Minibinder design against an Actinomycetes biotin/lipoyl-containing protein

The target was a biotin/lipoyl-containing protein from Actinomycetes, or possibly one domain of it.

Target sequence: MEKHGTPSEFDASPTWRLVVAPFKGIVKQSAVRAGDTLAPGTEVAVVESHRDRQPVTVPHGGTVVEWLVEDGDPVAPGMPLLRIHPQGAV

Starting binder sequence: SKRELLLEIYEEVKKKGMSAEEAEKTVKEYRKEFGLSKRVSFAFLMTIQLLFQKEKVSEETIENLLKMAENLNDDEAFKIITFADKLLQQ

In silico complex, binder last:
């Protein structure tokens, strides 16, 4: 069964990107959900530690594919939080 | 085992010539059936994609990924996702 108009997608680099945690802490999700289109610079989460809190943004925007964590989950640096499709326009 | 499940999904994707979208839907169905977390199921999808992009990974690396899948949990899934993301984003 051939793919719908796209040859060998598994041989190509993925179109999605991972938004990752910048440091250890607890993730607080924003209200963004799958299918939402995000403007450049949109804050998608905050990672909070006892002494620090850092927003997680999507500098080039994109469309939300899925959350890979739940609100309130402990996270570590580099841990994937959110999968997005980047915007195609630059 | 989760290794056997992962290989079963890979062979199904290959046999049917699934698109990336179809493969992801299939992995999500297995997620529901076997009670897998979002993180584990995404690690499955990324590993399957690497199996199709063998020019990016050695056979030793693939075997190590499959060995990790035998006892895959959220911590092992995090390791797989982080490693695979670096390779897929090259």
């Amino acid at each position: 069964m051939e793919k719908h108009g796209t040859p060998s997608e598994f041989d190509a680099s993925p179109t999605w990107r991972l938004v990752v945690a910048p440091f250890k802490g607890i993730v607080k999700q924003s209200a963004v959900r799958a299918g939402d289109t995000l403007a450049p610079g949109t804050e998608v989460a905050v990672v909070e530690s006892h002494r620090d809190r850092q927003p997680v943004t999507v500098p080039h925007g994109g469309t939300v594919v899925e959350w890979l964590v739940e609100d309130g989950d402990p996270v570590a640096p580099g841990m994937p939080l959110l999968r997005i499709h980047p915007q195609g326009a630059v | 085992s989760k290794r056997e499940l992962l290989l079963e999904i890979y062979e199904e994707v290959k046999k049917k010539g699934m698109s990336a979208e179809e493969a992801e839907k299939t992995v999500k169905e297995y997620r529901k059936e076997f009670g897998l977390s979002k993180r584990v199921s995404f690690a499955f999808l990324m590993t399957i994609q690497l199996l199709f992009q063998k020019e990016k990974v050695s056979e030793e690396t693939i075997e190590n990924l499959l060995k990790m899948a035998e006892n895959l949990n959220d911590d092992e899934a995090f390791k797989i996702i982080t490693f695979a993301d670096k390779l897929l984003q090259q």

All structures and binding outcomes described here were computed predictions, and none was measured experimentally.

The first mutant, K28F/R31L/F78H/L88D, ranked worse than the starting binder. R31 had formed a salt bridge with target E66, F78 had rested on target M79 and P80, and L88 on target P14, while K28 had no steady partner. The mutant could not be placed reliably, perhaps because two hydrophobic contacts became polar.

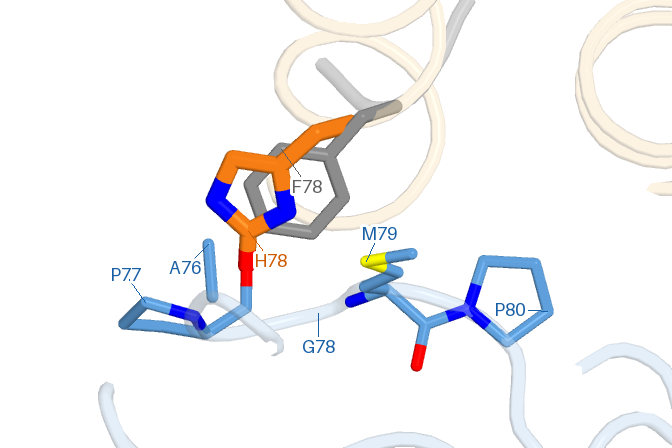
F78H near target G78, M79 and P80, with the old side chain gray, the new one orange and target residues blue. The close-ups each come from a single predicted structure, whose polar contacts are dashed; the text goes by what most predictions agree on, which may be fewer bonds.

A20L/F42W/I81V also reduced predicted binding relative to the start. F42 had sat among target W16, L18, L68 and R83, I81 had touched target P80, and A20 had grazed target E9 and F10. Tryptophan may have been too bulky at binder position 42, but no dependable complex emerged to show this.

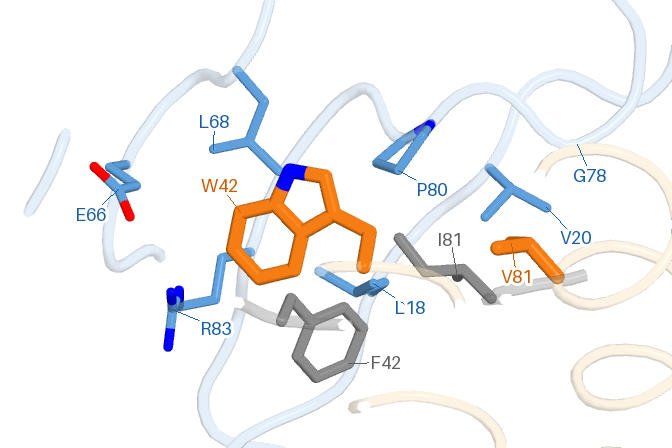
F42W and I81V with target L18, L68, P80 and R83.

With E21W/L45Y/I81K, the modelled interaction got weaker and its geometry became uncertain. E21 had lacked a steady contact and L45 had only brushed target R83. Lysine put a charge where I81 had met target P80, a plausible but unisolated cause.

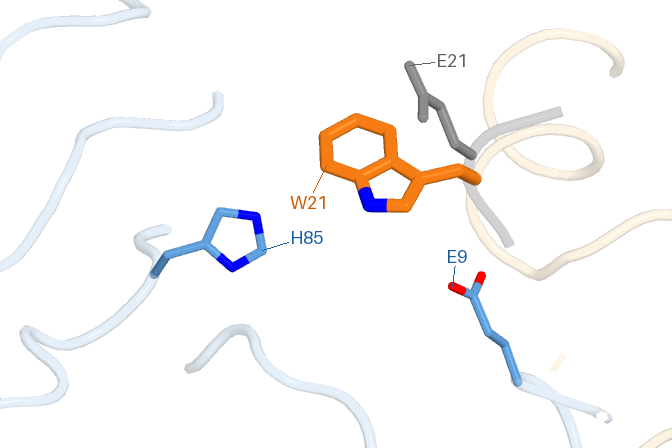
E21W laid onto the starting pose, near target E9 and H85.

The single swap R39M ranked better and became the parent sequence. In the binder's third helix, arginine had only skimmed target L68, V69 and D73, whereas methionine settled against target L68 and P80. Binder L45 also gained contact with target F10. A flexible, uncharged side chain probably suited this nonpolar patch better.

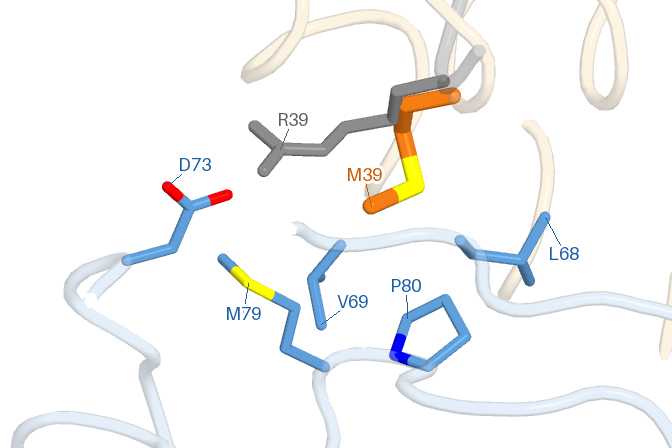
R39M with target L68, V69, D73 and P80.

K38R/F42L/F78A brought a predicted gain and was carried forward. K38 had paired with target E70, but R38 bridged to target E66 and lay against target L68, while binder R31 lost its own bridge to E66. L42 kept target W16, L68 and R83 but gave up L18, which binder I81 picked up. A78 retained target M79 and lost the ring's packing with G78 and P80. Neither aromatic ring was essential in this combination, though no one swap could be credited.

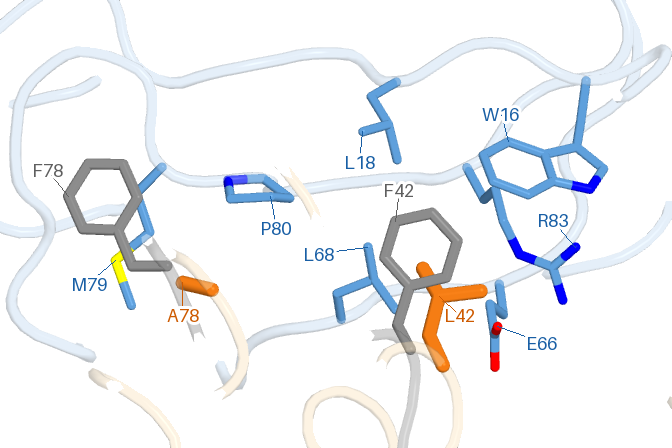
F42L and F78A with target W16, L18, L68, M79 and P80.

A23F/E24D/I81V/Q89N was expected to reduce affinity. F23 still met target F10, D24 still bridged to target R83, and N89 kept the hydrogen bond to target R17. The shorter V81, however, lost target L18. Binder I48 and Q49 also left target F10, and binder L88 lost its backbone hydrogen bond to target S13, so several small losses may have added up.

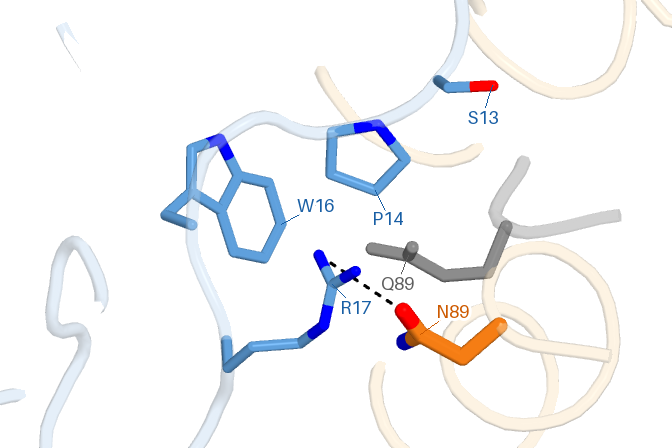
Q89N with target S13, P14, W16 and R17.

Predicted binding improved with M18Y/A20E/T26I/E76I, which became the parent sequence. The binder shifted on the target. In its second helix, A20 had touched target F10, whereas E20 lay against target P14 and T15 and hydrogen-bonded to T15, its backbone and W16. Binder E24 gained a hydrogen bond to target W16, binder Y18 and Q53 reached target A12, and binder A23 and I48 left target F10. Binder positions 26 and 76 had no steady contact before or after. The new polar network was the likeliest explanation, although A20E was not tested alone.

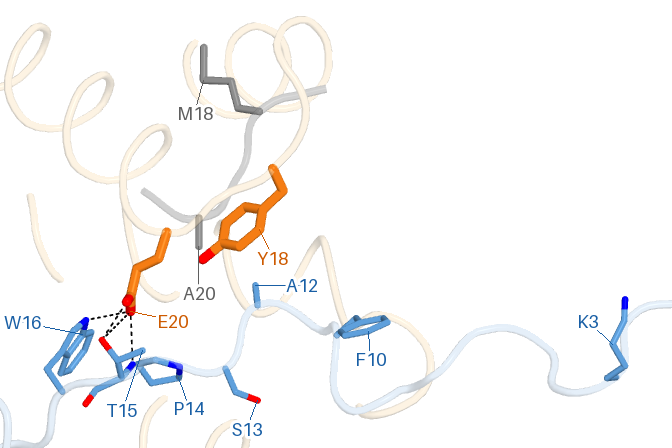
A20E and M18Y with target F10, A12, P14, T15 and W16.

E24D/Q49M/F52N gave a predicted loss. D24 kept the salt bridge to target R83 but lacked the hydrogen bond to target W16, consistent with its shorter reach. M49 gained packing against target P14, while N52 lost phenylalanine's light touch on target A12, and binder Y18 lost A12 too.

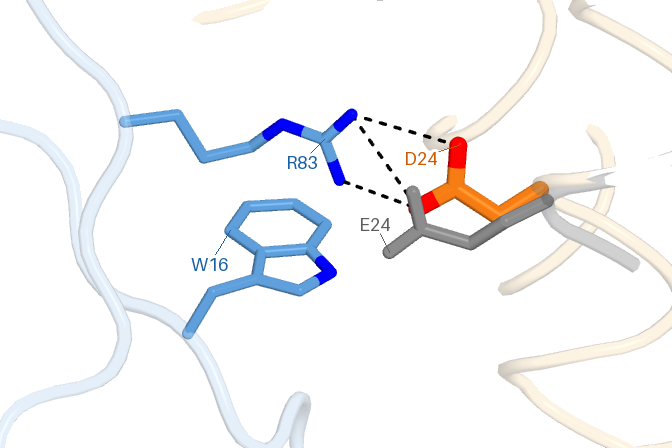
E24D with target W16 and R83.

E20Q/R38N/L42I/I81A ranked far worse, with no reliable placement. It altered E20's hydrogen-bonding group, removed the charge that paired with target E66, reshaped the side chain amid target W16, L68 and R83, and trimmed the one on target P80. Any of these could have mattered.

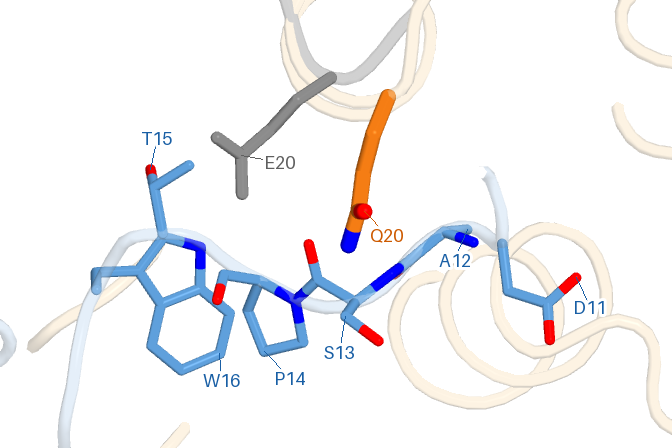
E20Q laid onto the parent's pose, near target P14, T15 and W16.

For R38N/L45A/L88H, predicted binding was sharply reduced, and the binding mode was unresolved. Short, neutral asparagine could not reproduce R38's salt bridge to target E66. L45 had only grazed target W16 and R83, but L88 had covered target P14, where a more polar histidine may have added to the cost.

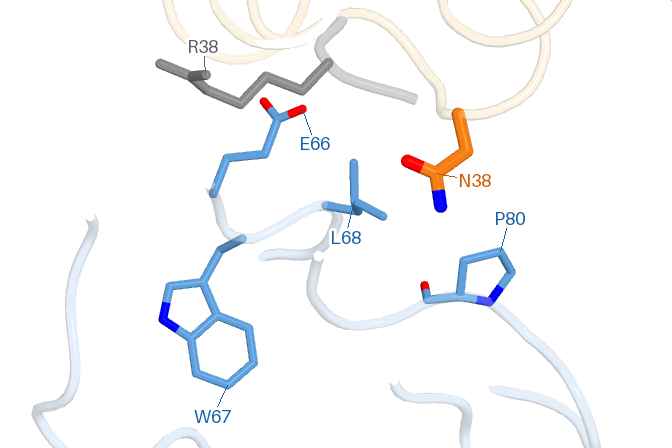
R38N laid onto the parent's pose, near target E66, W67 and L68.

Y18I/R38H/D85W made the modelled interaction much weaker. Y18 had touched target A12, R38 had bridged to target E66, and D85 had rested on target L18. No trustworthy pose remained. Mostly neutral histidine was probably a poor substitute for arginine, and tryptophan may have crowded target L18.

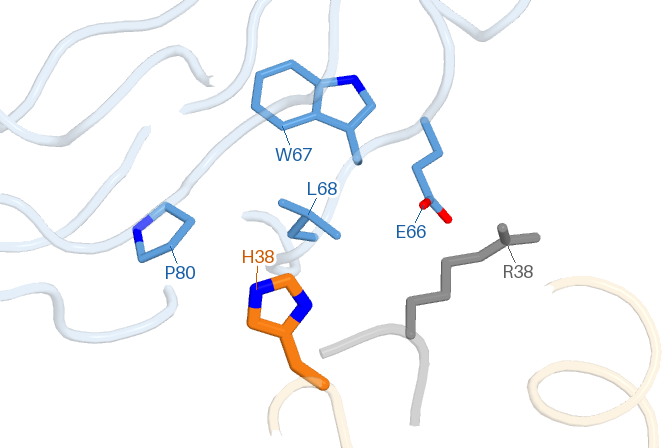
R38H laid onto the parent's pose, near target E66, W67 and L68.

E55K/V57A/Q89N was expected to enhance affinity and became the parent sequence. The swapped residues did little directly: binder position 55 went from grazing target S8 to grazing D11, position 57 stayed without a steady partner, and N89 loosened the contact with target R17. The unchanged binder K56, however, now lay against target D11 and hydrogen-bonded to the backbone of target A12. Its new neighbours may have repositioned the loop, outweighing binder Y18's loss of target A12 and binder E20's loss of target P14 and W16.

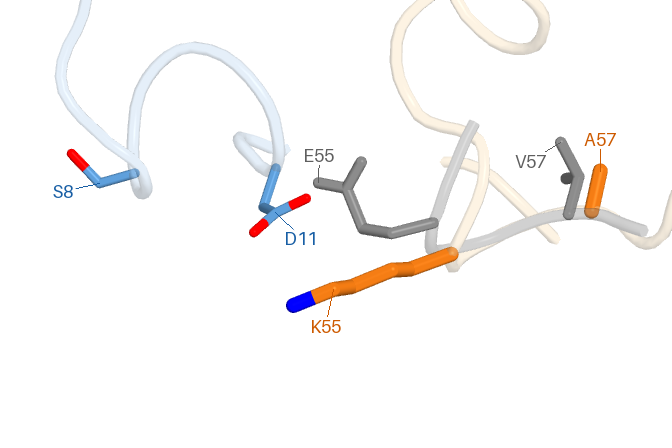
E55K and V57A with target S8 and D11.

L45Y/K56Q/D85E produced a large predicted loss and could not be positioned with confidence. K56 had hydrogen-bonded to the backbone of target D11 and A12, which the shorter, neutral glutamine may not have managed. The larger side chains near target R83 and L18 were also possible causes.

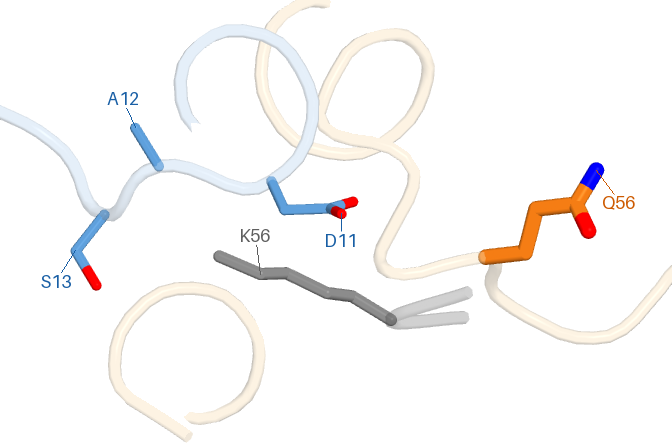
K56Q laid onto the parent's pose, near target D11, A12 and S13.

K54P alone ranked far worse and left no dependable complex. K54 had no steady target contact, so its contacts did not explain the result. Proline restricts the backbone and may have distorted the loop that presented binder Q53 and K56.

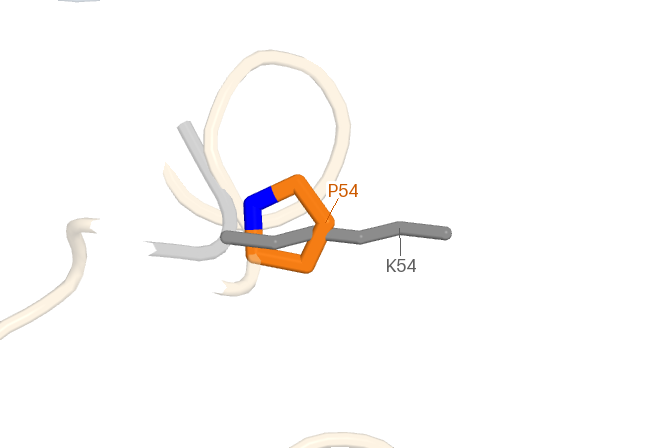
K54P laid onto the parent's pose, with no target residue close enough to draw.

Predicted binding fell steeply with L45H/Q53L/A78G. Q53 had touched target D11 and hydrogen-bonded to the backbone of A12, whereas L53 merely leaned on A12. H45 lost a faint contact with target R83, and G78 only skimmed target P80. Binder K56 lost its bond to target A12 and binder E20 its packing on target T15, although binder M39 gained target M79. The loop's missing hydrogen bonds were a likely cause.

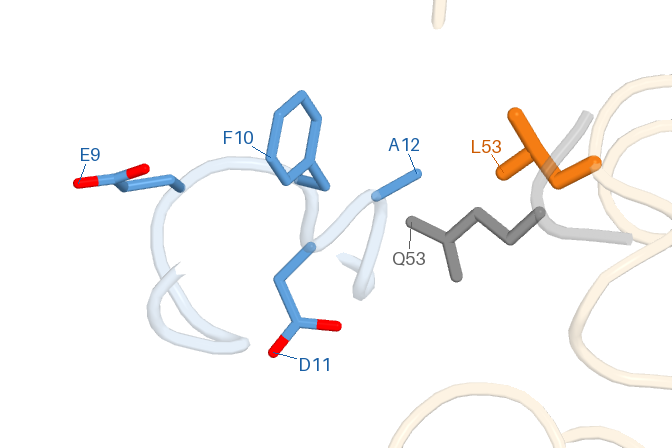
Q53L with target F10, D11 and A12.

L42P/M46F/F52K/A78D was expected to reduce affinity greatly, and its placement was uncertain. L42 and M46 had both contacted target W16, A78 had brushed target M79 and P80, and F52 had no steady partner. Proline probably disrupted the third helix, and aspartate brought a charge to a nonpolar surface.

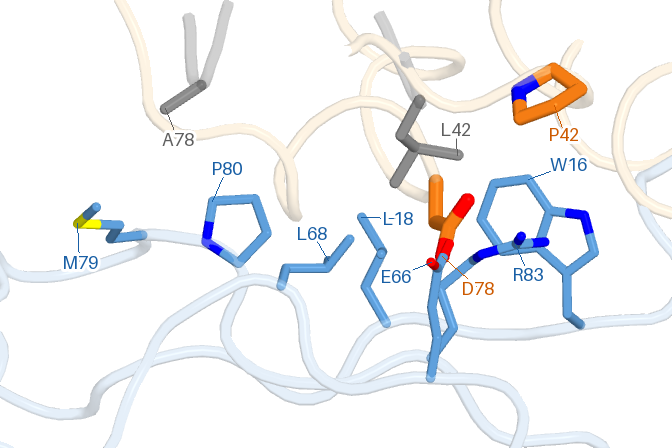
L42P and A78D laid onto the parent's pose, near target W16, L68, M79 and P80.

The best design combined R39M, K38R/F42L/F78A, M18Y/A20E/T26I/E76I and E55K/V57A/Q89N. It ranked far better than the start, and its interface was predicted with confidence.

Final binder sequence: SKRELLLEIYEEVKKKGYSEEEAEKIVKEYRKEFGLSRMVSLAFLMTIQLLFQKKKASEETIENLLKMAENLNDDIAAKIITFADKLLNQ

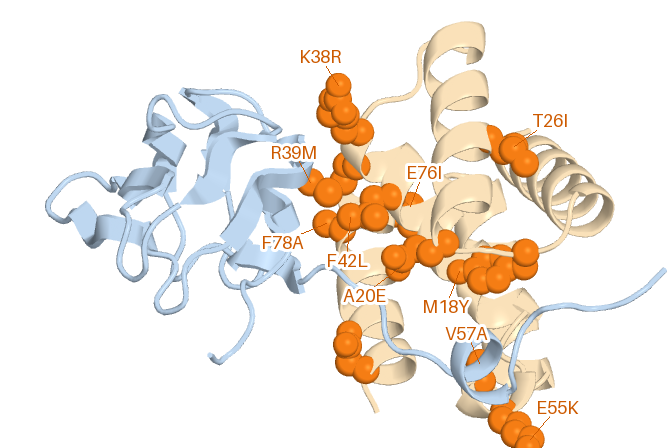
The whole final complex, with the target pale blue, the binder pale orange and side chains that differ from the start as orange spheres.

The predictions favored a centre of flexible or aliphatic hydrophobic side chains, with binder M39, L42, M46 and I81 covering target W16, L18, L68 and P80. Of the retained swaps, only R39M was shown to help on its own. Binder D85 and L88 extended the packing over target L18 and P14. Around that centre, the predictions favored long charged side chains: binder R38 against target E66, E24 against target R83, and E20 hydrogen-bonded to target T15. They also favored hydrogen-bond donors in the loop, binder Q53 and K56, reaching the target backbone at D11 and A12.

The clearest thing to avoid was proline at binder position 54. Mutants also ranked worse when they removed the charge at 38, shortened 24 or 81, replaced Q53 or K56, or put proline at 42, though each of those swaps came bundled with others.